The target is a bacterial protein of the DUF3109 family. Its binding site combines strands and loops near the N terminus with a strand and loop from much later in the chain. The binder is an 87-residue minibinder that meets this site with two helices.

Target sequence: MNNRLIEIDNVIINKEIIETKFTCDLNKCKGACCTMESKYGAPLLEEEIEIIGKNLEIIKEFLPPEHIEAIDREGFWFQEHGEFMTRSLNDRACVFVVHENDIALCGIERAYKAGKIDFVKPVSCHLFPIRISNFGGPVLRYEKYEECLPALTKGKETSTTIIEFCREALARVFGSDWLAKFKKVTE

Starting binder sequence: NNVDPEEMARLLKAIDVLLKKLAETMEKLEKDGKVSPKESKRLTDVLEEAVWSKINFRNGKLSKKKFLQKMKDLAKFVKKWKKRAAQ

Predicted structure:
């Protein structure tokens, strides 16, 4: 292909995803990815709006009262510039954020881990720091955020690449067979 | 897509040459500090779009006419940025 990109079964991958060591260090970043998107929360697929809506009353059990009130008053999503997104509270926190020991966590994922719903979190949040660009087909990019610099340090300690860190999300989006082909690309 | 296999191979080789030149040009610009973050993003977007034009053409999802136009545009783009890299 070239010195920057790899192709696996019609998916283009930036080599940074295979080479960069990355592991979230929540004790240092405090869940900044859930709180650093200014007045917008996370991107949503249209089908995810329906899924979240069906589970909304259960998800609310994992949210603080002010977030529940905001959802009841204004809803949990909006559309701008052709994209669907979760709402944020006070232009800082995704509407689905809950704090535990000063760490911002996803209330949807909390409900999932409690066994209450079958939806873990929006795919965009699940893939983070991988972003998918579409230029006639998918391109996997490493999206760099200053708030995630501790993750680079921790990734070196764990010897975990971005692709390995995101393996469950990649399997969700592209399938386990596709992901298994990375095992054959050792480097 | 009604491109015979030999012509397909030639055209795929031709765009591979352009893709390699663009990626090498990007590496040189980055090493020499001759590209802003905004320009680097634009170069990356063009490279990735061109790779998908290749794949879509190979898979019959992009017509020969549209593919040739994209190659022409890519060649002009590569020439421009190679000139910038040489300055």
């Amino acid at each position: 292909m070239n010195n920057r990109l790899i192709e696996i079964d019609n998916v283009i991958i930036n080599k940074e995803i295979i080479e960069t060591k990355f592991t979230c260090d929540l004790n240092k970043c405090k869940g900044a990815c859930c709180t650093m998107e200014s007045k917008y929360g996370a991107p949503l697929l249209e089908e995810e709006i329906e899924i979240i809506g069906k589970n909304l009353e259960i998800i609310k059990e994992f949210l603080p009262p002010e977030h529940i009130e905001a959802i009841d008053r204004e809803g949990f999503w909006f559309q701008e510039h052709g994209e669907f997104m979760t709402r944020s509270l006070n232009d800082r926190a995704c509407v689905f954020v809950v704090h535990e020991n000063d760490i911002a966590l996803c209330g949807i994922e909390r409900a999932y881990k409690a066994g209450k719903i079958d939806f873990v979190k929006p795919v965009s949040c699940h893939l983070f720091p991988i972003r998918i660009s579409n230029f006639g087909g998918p391109v996997l990019r490493y999206e760099k955020y200053e708030e995630c610099l501790p993750a680079l340090t921790k990734g070196k300690e764990t010897s975990t690449t971005i692709i390995e860190f995101c393996r469950e999300a990649l399997a969700r989006v592209f399938g386990s067979d596709w992901l298994a082909k990375f095992k054959k690309v050792t480097e | 897509n009604n491109v015979d296999p030999e012509e397909m191979a030639r055209l795929l080789k031709a765009i591979d040459v352009l893709l390699k030149k663009l990626a090498e040009t990007m590496e040189k610009l980055e090493k020499d500090g001759k590209v802003s973050p905004k320009e680097s993003k634009r170069l990356t977007d063009v490279l990735e779009e061109a790779v998908w034009s290749k794949i879509n053409f190979r898979n019959g999802k992009l017509s020969k006419k549209k593919f040739l136009q994209k190659m022409k545009d890519l060649a002009k783009f590569v020439k421009k940025w190679k000139k910038r890299a040489a300055q």

All structures here are computed, and every effect on binding is a judgment drawn from the predicted interface rather than a measurement.

In the starting complex, binder helix 1 lies against target Asn2, Asn3 and Arg4. Helix 2 covers a hydrophobic patch that includes target Leu5, Ile12 and Phe135, and forms salt bridges with target Glu7 and Arg141. Each design is made from, and compared with, the best design so far, called the parent.

Per the model, binding after the paired edits D45V and R58E moves neither up nor down. On helix 2, Val45 keeps the contact with target Phe135 but gives up the salt bridge to Arg141. Glu58 loses the arginine's bridge to target Glu7 and finds no steady partner. Both bridges appear dispensable in this background, and the parent is retained.

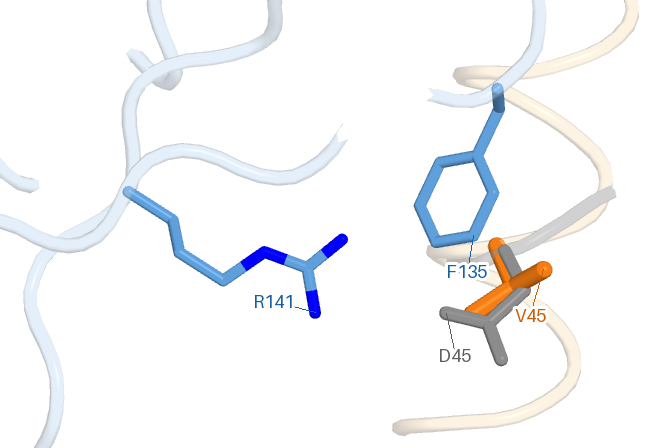
D45V beside target Phe135 and Arg141, with the old side chain in gray, the new one in orange and target residues in blue. Throughout, dashed lines are the polar contacts of just the one model drawn; some don't hold up in repeat predictions, and the text doesn't count them.

Relative to the parent, E49W seems to leave predicted complex formation unaffected. Glutamate and tryptophan both rest against target Phe135 from helix 2, so the large aromatic ring reaches no additional partner. The edit is not kept.

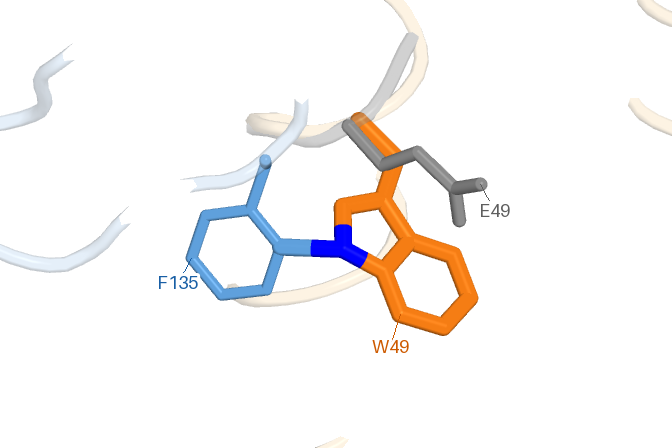
E49W next to target Phe135.

For this binder, N59Q is predicted to be binding-neutral. Asn59 on helix 2 only grazes target Asn10, whereas the longer glutamine forms a hydrogen bond with it. Such a bond may do little more than replace one with water. The parent stands.

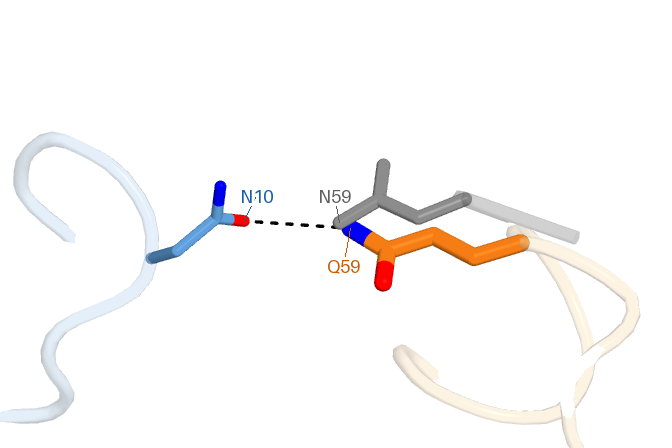
N59Q with target Asn10.

D45F can be regarded as a neutral edit for modelled binding. The phenylalanine lies against target Phe135 and Arg141, replacing the salt bridge with packing. Binder Lys41 is no longer near the like charge of target Arg141, and binder Val51 leaves target Met1. These changes may offset one another, and Asp45 stays.

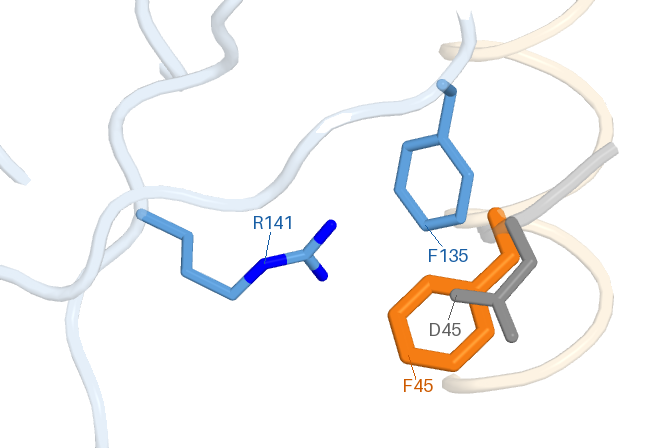
D45F alongside target Phe135 and Arg141.

E27D is favorable for predicted binding. On helix 1, the aspartate preserves the hydrogen bond to target Asn3 and adds a salt bridge to Arg4. Because the charge is unchanged, the gain probably comes from geometry, with the shorter side chain placing its carboxylate where both partners can reach it. This design becomes the parent.

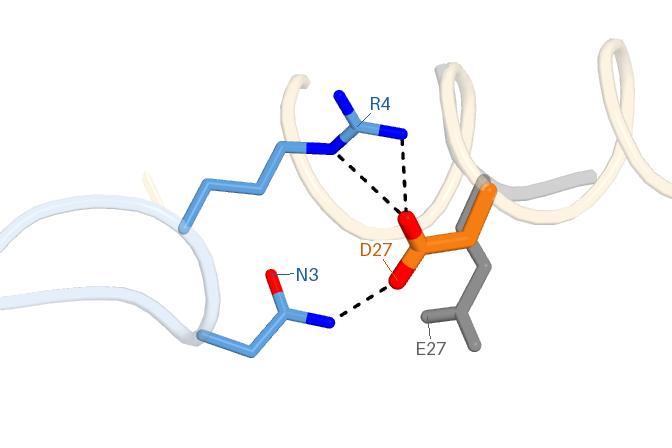
E27D with target Asn3 and Arg4.

Computed binding moves upward after E49K. Lysine sits against target Phe135 just as glutamate did, so the contacts do not explain the gain. A longer-range effect of the positive charge is possible, but simply removing the acid seems insufficient, since tryptophan was neutral in the earlier parent. Lys49 is carried forward with Asp27.

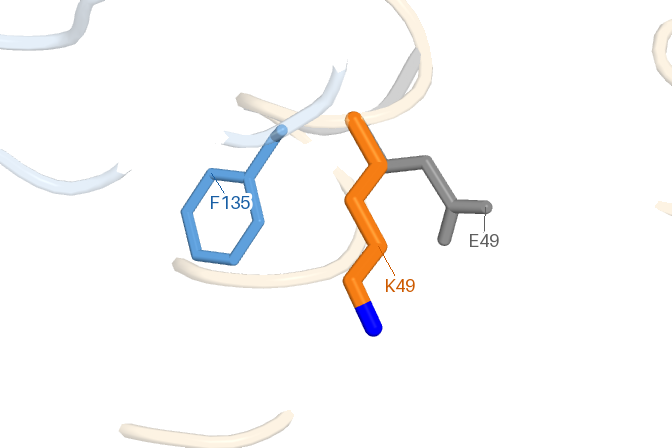
E49K next to target Phe135.

Compared with the parent, R58P appears to disfavor complex formation in the model. Arg58 in this parent both bridges to target Glu7 and hydrogen-bonds to Asn10, and proline does neither. Binder Ile55 and Ala23 also lose contact with target Glu7 and Arg4, respectively, although binder Glu48 gains a hydrogen bond to target Asn14. Since Glu58 was tolerated earlier alongside D45V, the cost may reflect the Asn10 bond, which the starting design lacked, or proline's tendency to distort helices. The edit is dropped.

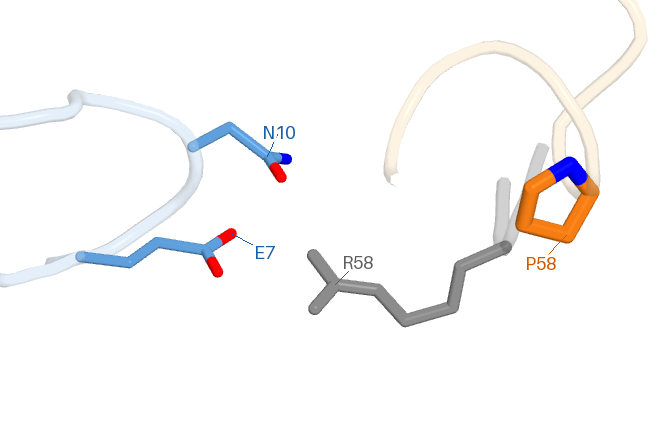
R58P near target Glu7 and Asn10.

In this binder, K20D is expected to make no real difference to binding. Lys20 on helix 1 brushes target Asn2, and aspartate makes similarly faint contact with Met1 and Asn2. The position seems too peripheral for its charge to matter. Binder Ala23 again loses target Arg4, here without evident cost. The parent is unchanged.

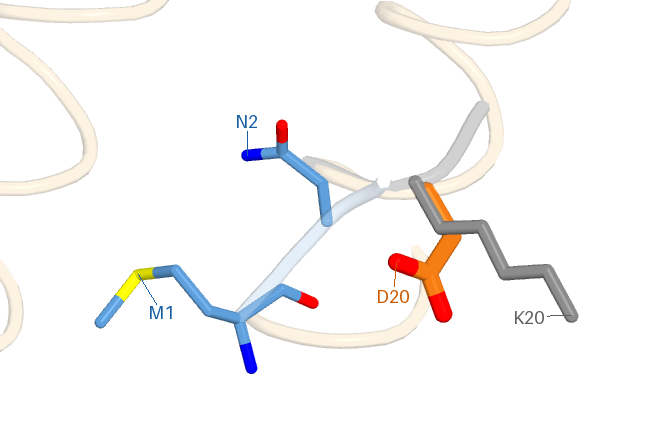
K20D near target Met1 and Asn2.

I55R amounts to a downgrade in predicted binding. On helix 2, arginine keeps the isoleucine's contacts with target Glu7 and Ile12, adding a salt bridge to Glu7 and a hydrogen bond to Asn10. However, binder Arg58 loses those same polar interactions, which suggests that the neighboring arginines compete for partners. As with R58P, binder Glu48 gains target Asn14 and binder Ala23 loses target Arg4. Ile55 is retained.

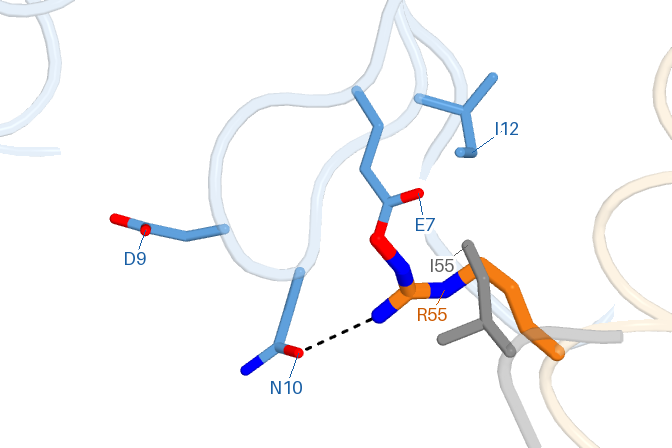
I55R among target Glu7, Asp9, Asn10 and Ile12.

Together, L47A and R58M are strongly unfavorable for computed binding. Leu47 on helix 2 nestles against target Arg4 and Leu5, while alanine only skims Asn2 and Leu5. Methionine cannot replace the polar bonds from Arg58 to target Glu7 and Asn10. The binder shifts, and its Asp27 loses the hydrogen bond to target Asn3. Either edit could be responsible, and neither is kept.

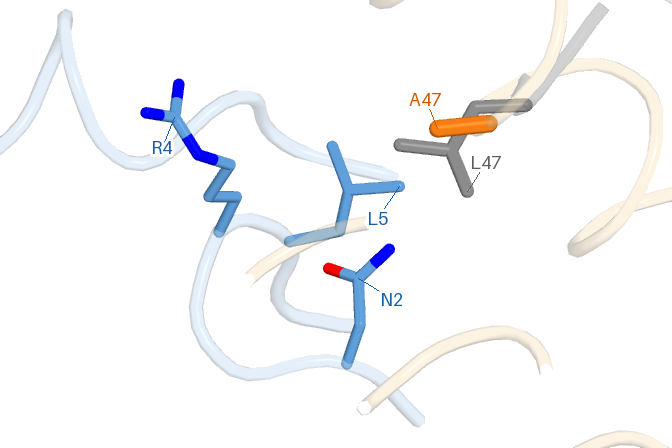
L47A with target Asn2, Arg4 and Leu5.

According to the model, binding falls sharply after E30Y and T44W. In the parent, Glu30 on helix 1 forms a salt bridge with target Arg4, and Thr44 on helix 2 scarcely reaches target Arg141. The edited binder cannot be placed reliably, so its contacts are unknown. Lost charge pairing and added bulk are both plausible causes. The parent remains in place.

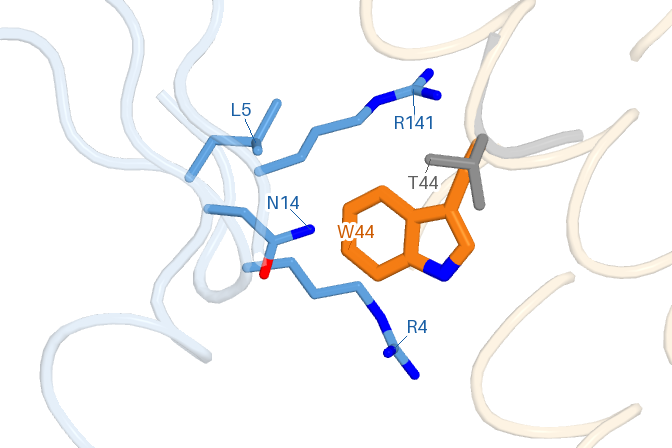
T44W with target Arg4, Leu5, Asn14 and Arg141.

Relative to the parent, V51M with W52M seems to greatly favor predicted complex formation. On helix 2, Met51 keeps the valine's contacts with target Leu5 and Ile12, leaves Met1, and reaches Ile6 and Glu7. Met52 still covers target Ile12 and the stretch from Phe135 to Pro138, but lacks the tryptophan's contact with Asn10 and its hydrogen bonds to the Gly137 and Pro138 backbone. Binder Ile55 gains target Asn10, while binder Asp45 leaves target Phe135. Flexible methionines may fit this surface more closely than a branched valine and a rigid ring, though neither edit can be credited alone. Both enter the new parent.

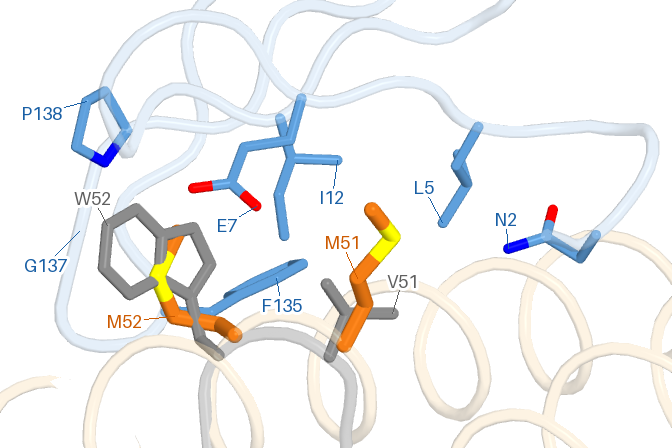
V51M and W52M among target residues including Leu5, Glu7, Ile12, Phe135 and Pro138.

For this binder, L19A is computed to be binding-neutral. Either side chain on helix 1 makes only glancing contact with target Asn2. Binder Met51 loses target Ile6 and Glu7, suggesting that those contacts are not essential to the benefit of the methionine pair. Leu19 stays.

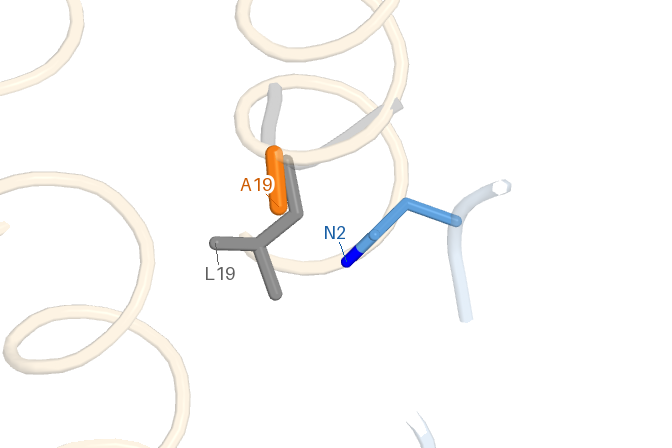
L19A near target Asn2.

D27I represents a large downgrade in modelled binding. Isoleucine can supply neither the hydrogen bond to target Asn3 nor the salt bridge to Arg4, and the prediction yields no dependable arrangement of the complex. Taken with E27D, this suggests that the position needs a well-placed carboxylate. Asp27 is retained.

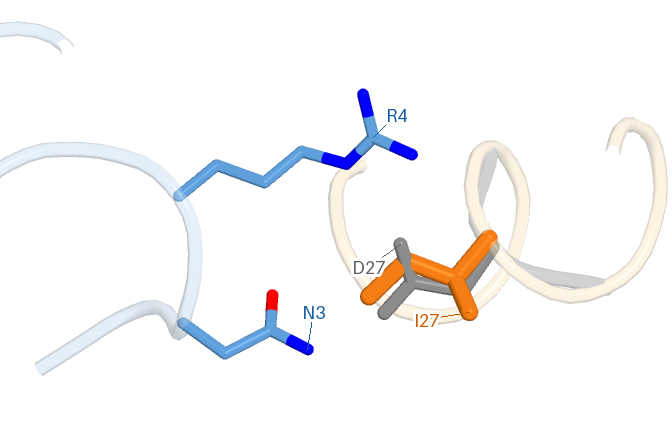
D27I laid onto the parent's pose, beside target Asn3 and Arg4.

The combination of I55L and N59Y is highly unfavorable for predicted binding. Leu55 touches target Glu7, Asn10 and Ile12, as isoleucine did. Asn59 hydrogen-bonds to target Asn10 in this parent, whereas tyrosine merely leans against it. Binder Arg58 also loses its bond to Asn10, and binder Met51 loses target Ile6 and Glu7. Disrupted hydrogen bonding around Asn10 is a plausible cause, although the altered branching at position 55 may contribute. Neither edit is kept.

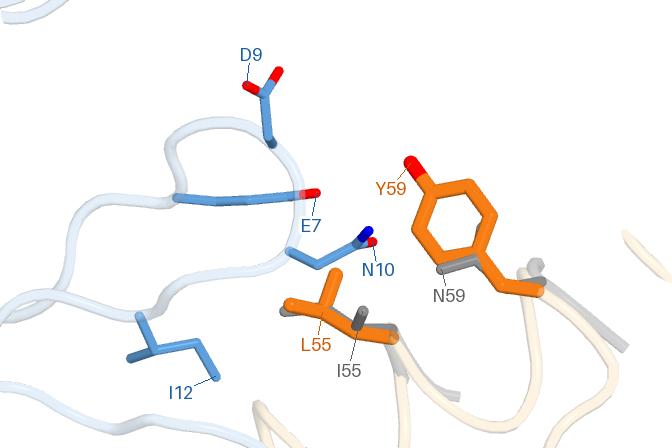
I55L and N59Y with target Glu7, Asp9, Asn10 and Ile12.

The best design overall carries E27D, E49K, V51M and W52M. It is predicted to bind far better than the starting design, and its interface is modelled with confidence.

Final binder sequence: NNVDPEEMARLLKAIDVLLKKLAETMDKLEKDGKVSPKESKRLTDVLEKAMMSKINFRNGKLSKKKFLQKMKDLAKFVKKWKKRAAQ

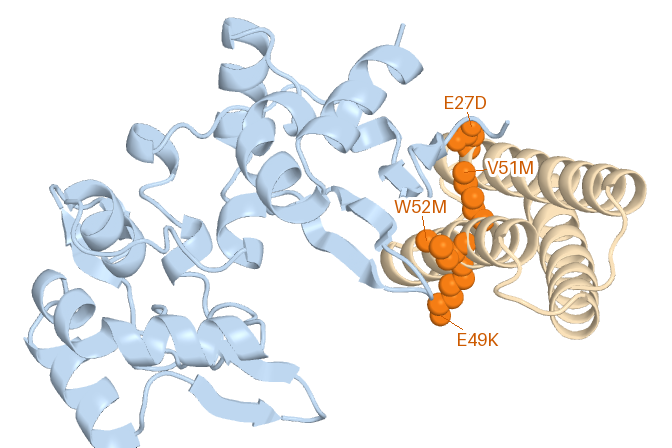
The whole final complex, with the target in pale blue, the binder in pale orange and side chains that differ from the start as orange spheres.

The predictions favor a binder that offers acidic side chains to the target's N-terminal loop and nonpolar ones to its hydrophobic patch. On helix 1, Asp27 and Glu30 pair with target Arg4, and the shorter acid is preferred at position 27. On helix 2, Leu47 and the Met51 and Met52 pair cover target Leu5, Ile12 and the Phe135 loop, while Glu48 bridges to target Arg141 and lysine is preferred at position 49. Farther along, the favored arrangement has Ile55 against target Ile12, Arg58 bridging to target Glu7, and both Arg58 and Asn59 hydrogen-bonding to target Asn10.

Binder positions 19, 20 and 45 tolerate the replacements tried. The predictions argue against isoleucine at 27, proline at 58 and a competing arginine at 55. They also disfavor L47A with R58M, E30Y with T44W, and I55L with N59Y, each a pair that removes a polar partner of target Arg4, Glu7 or Asn10.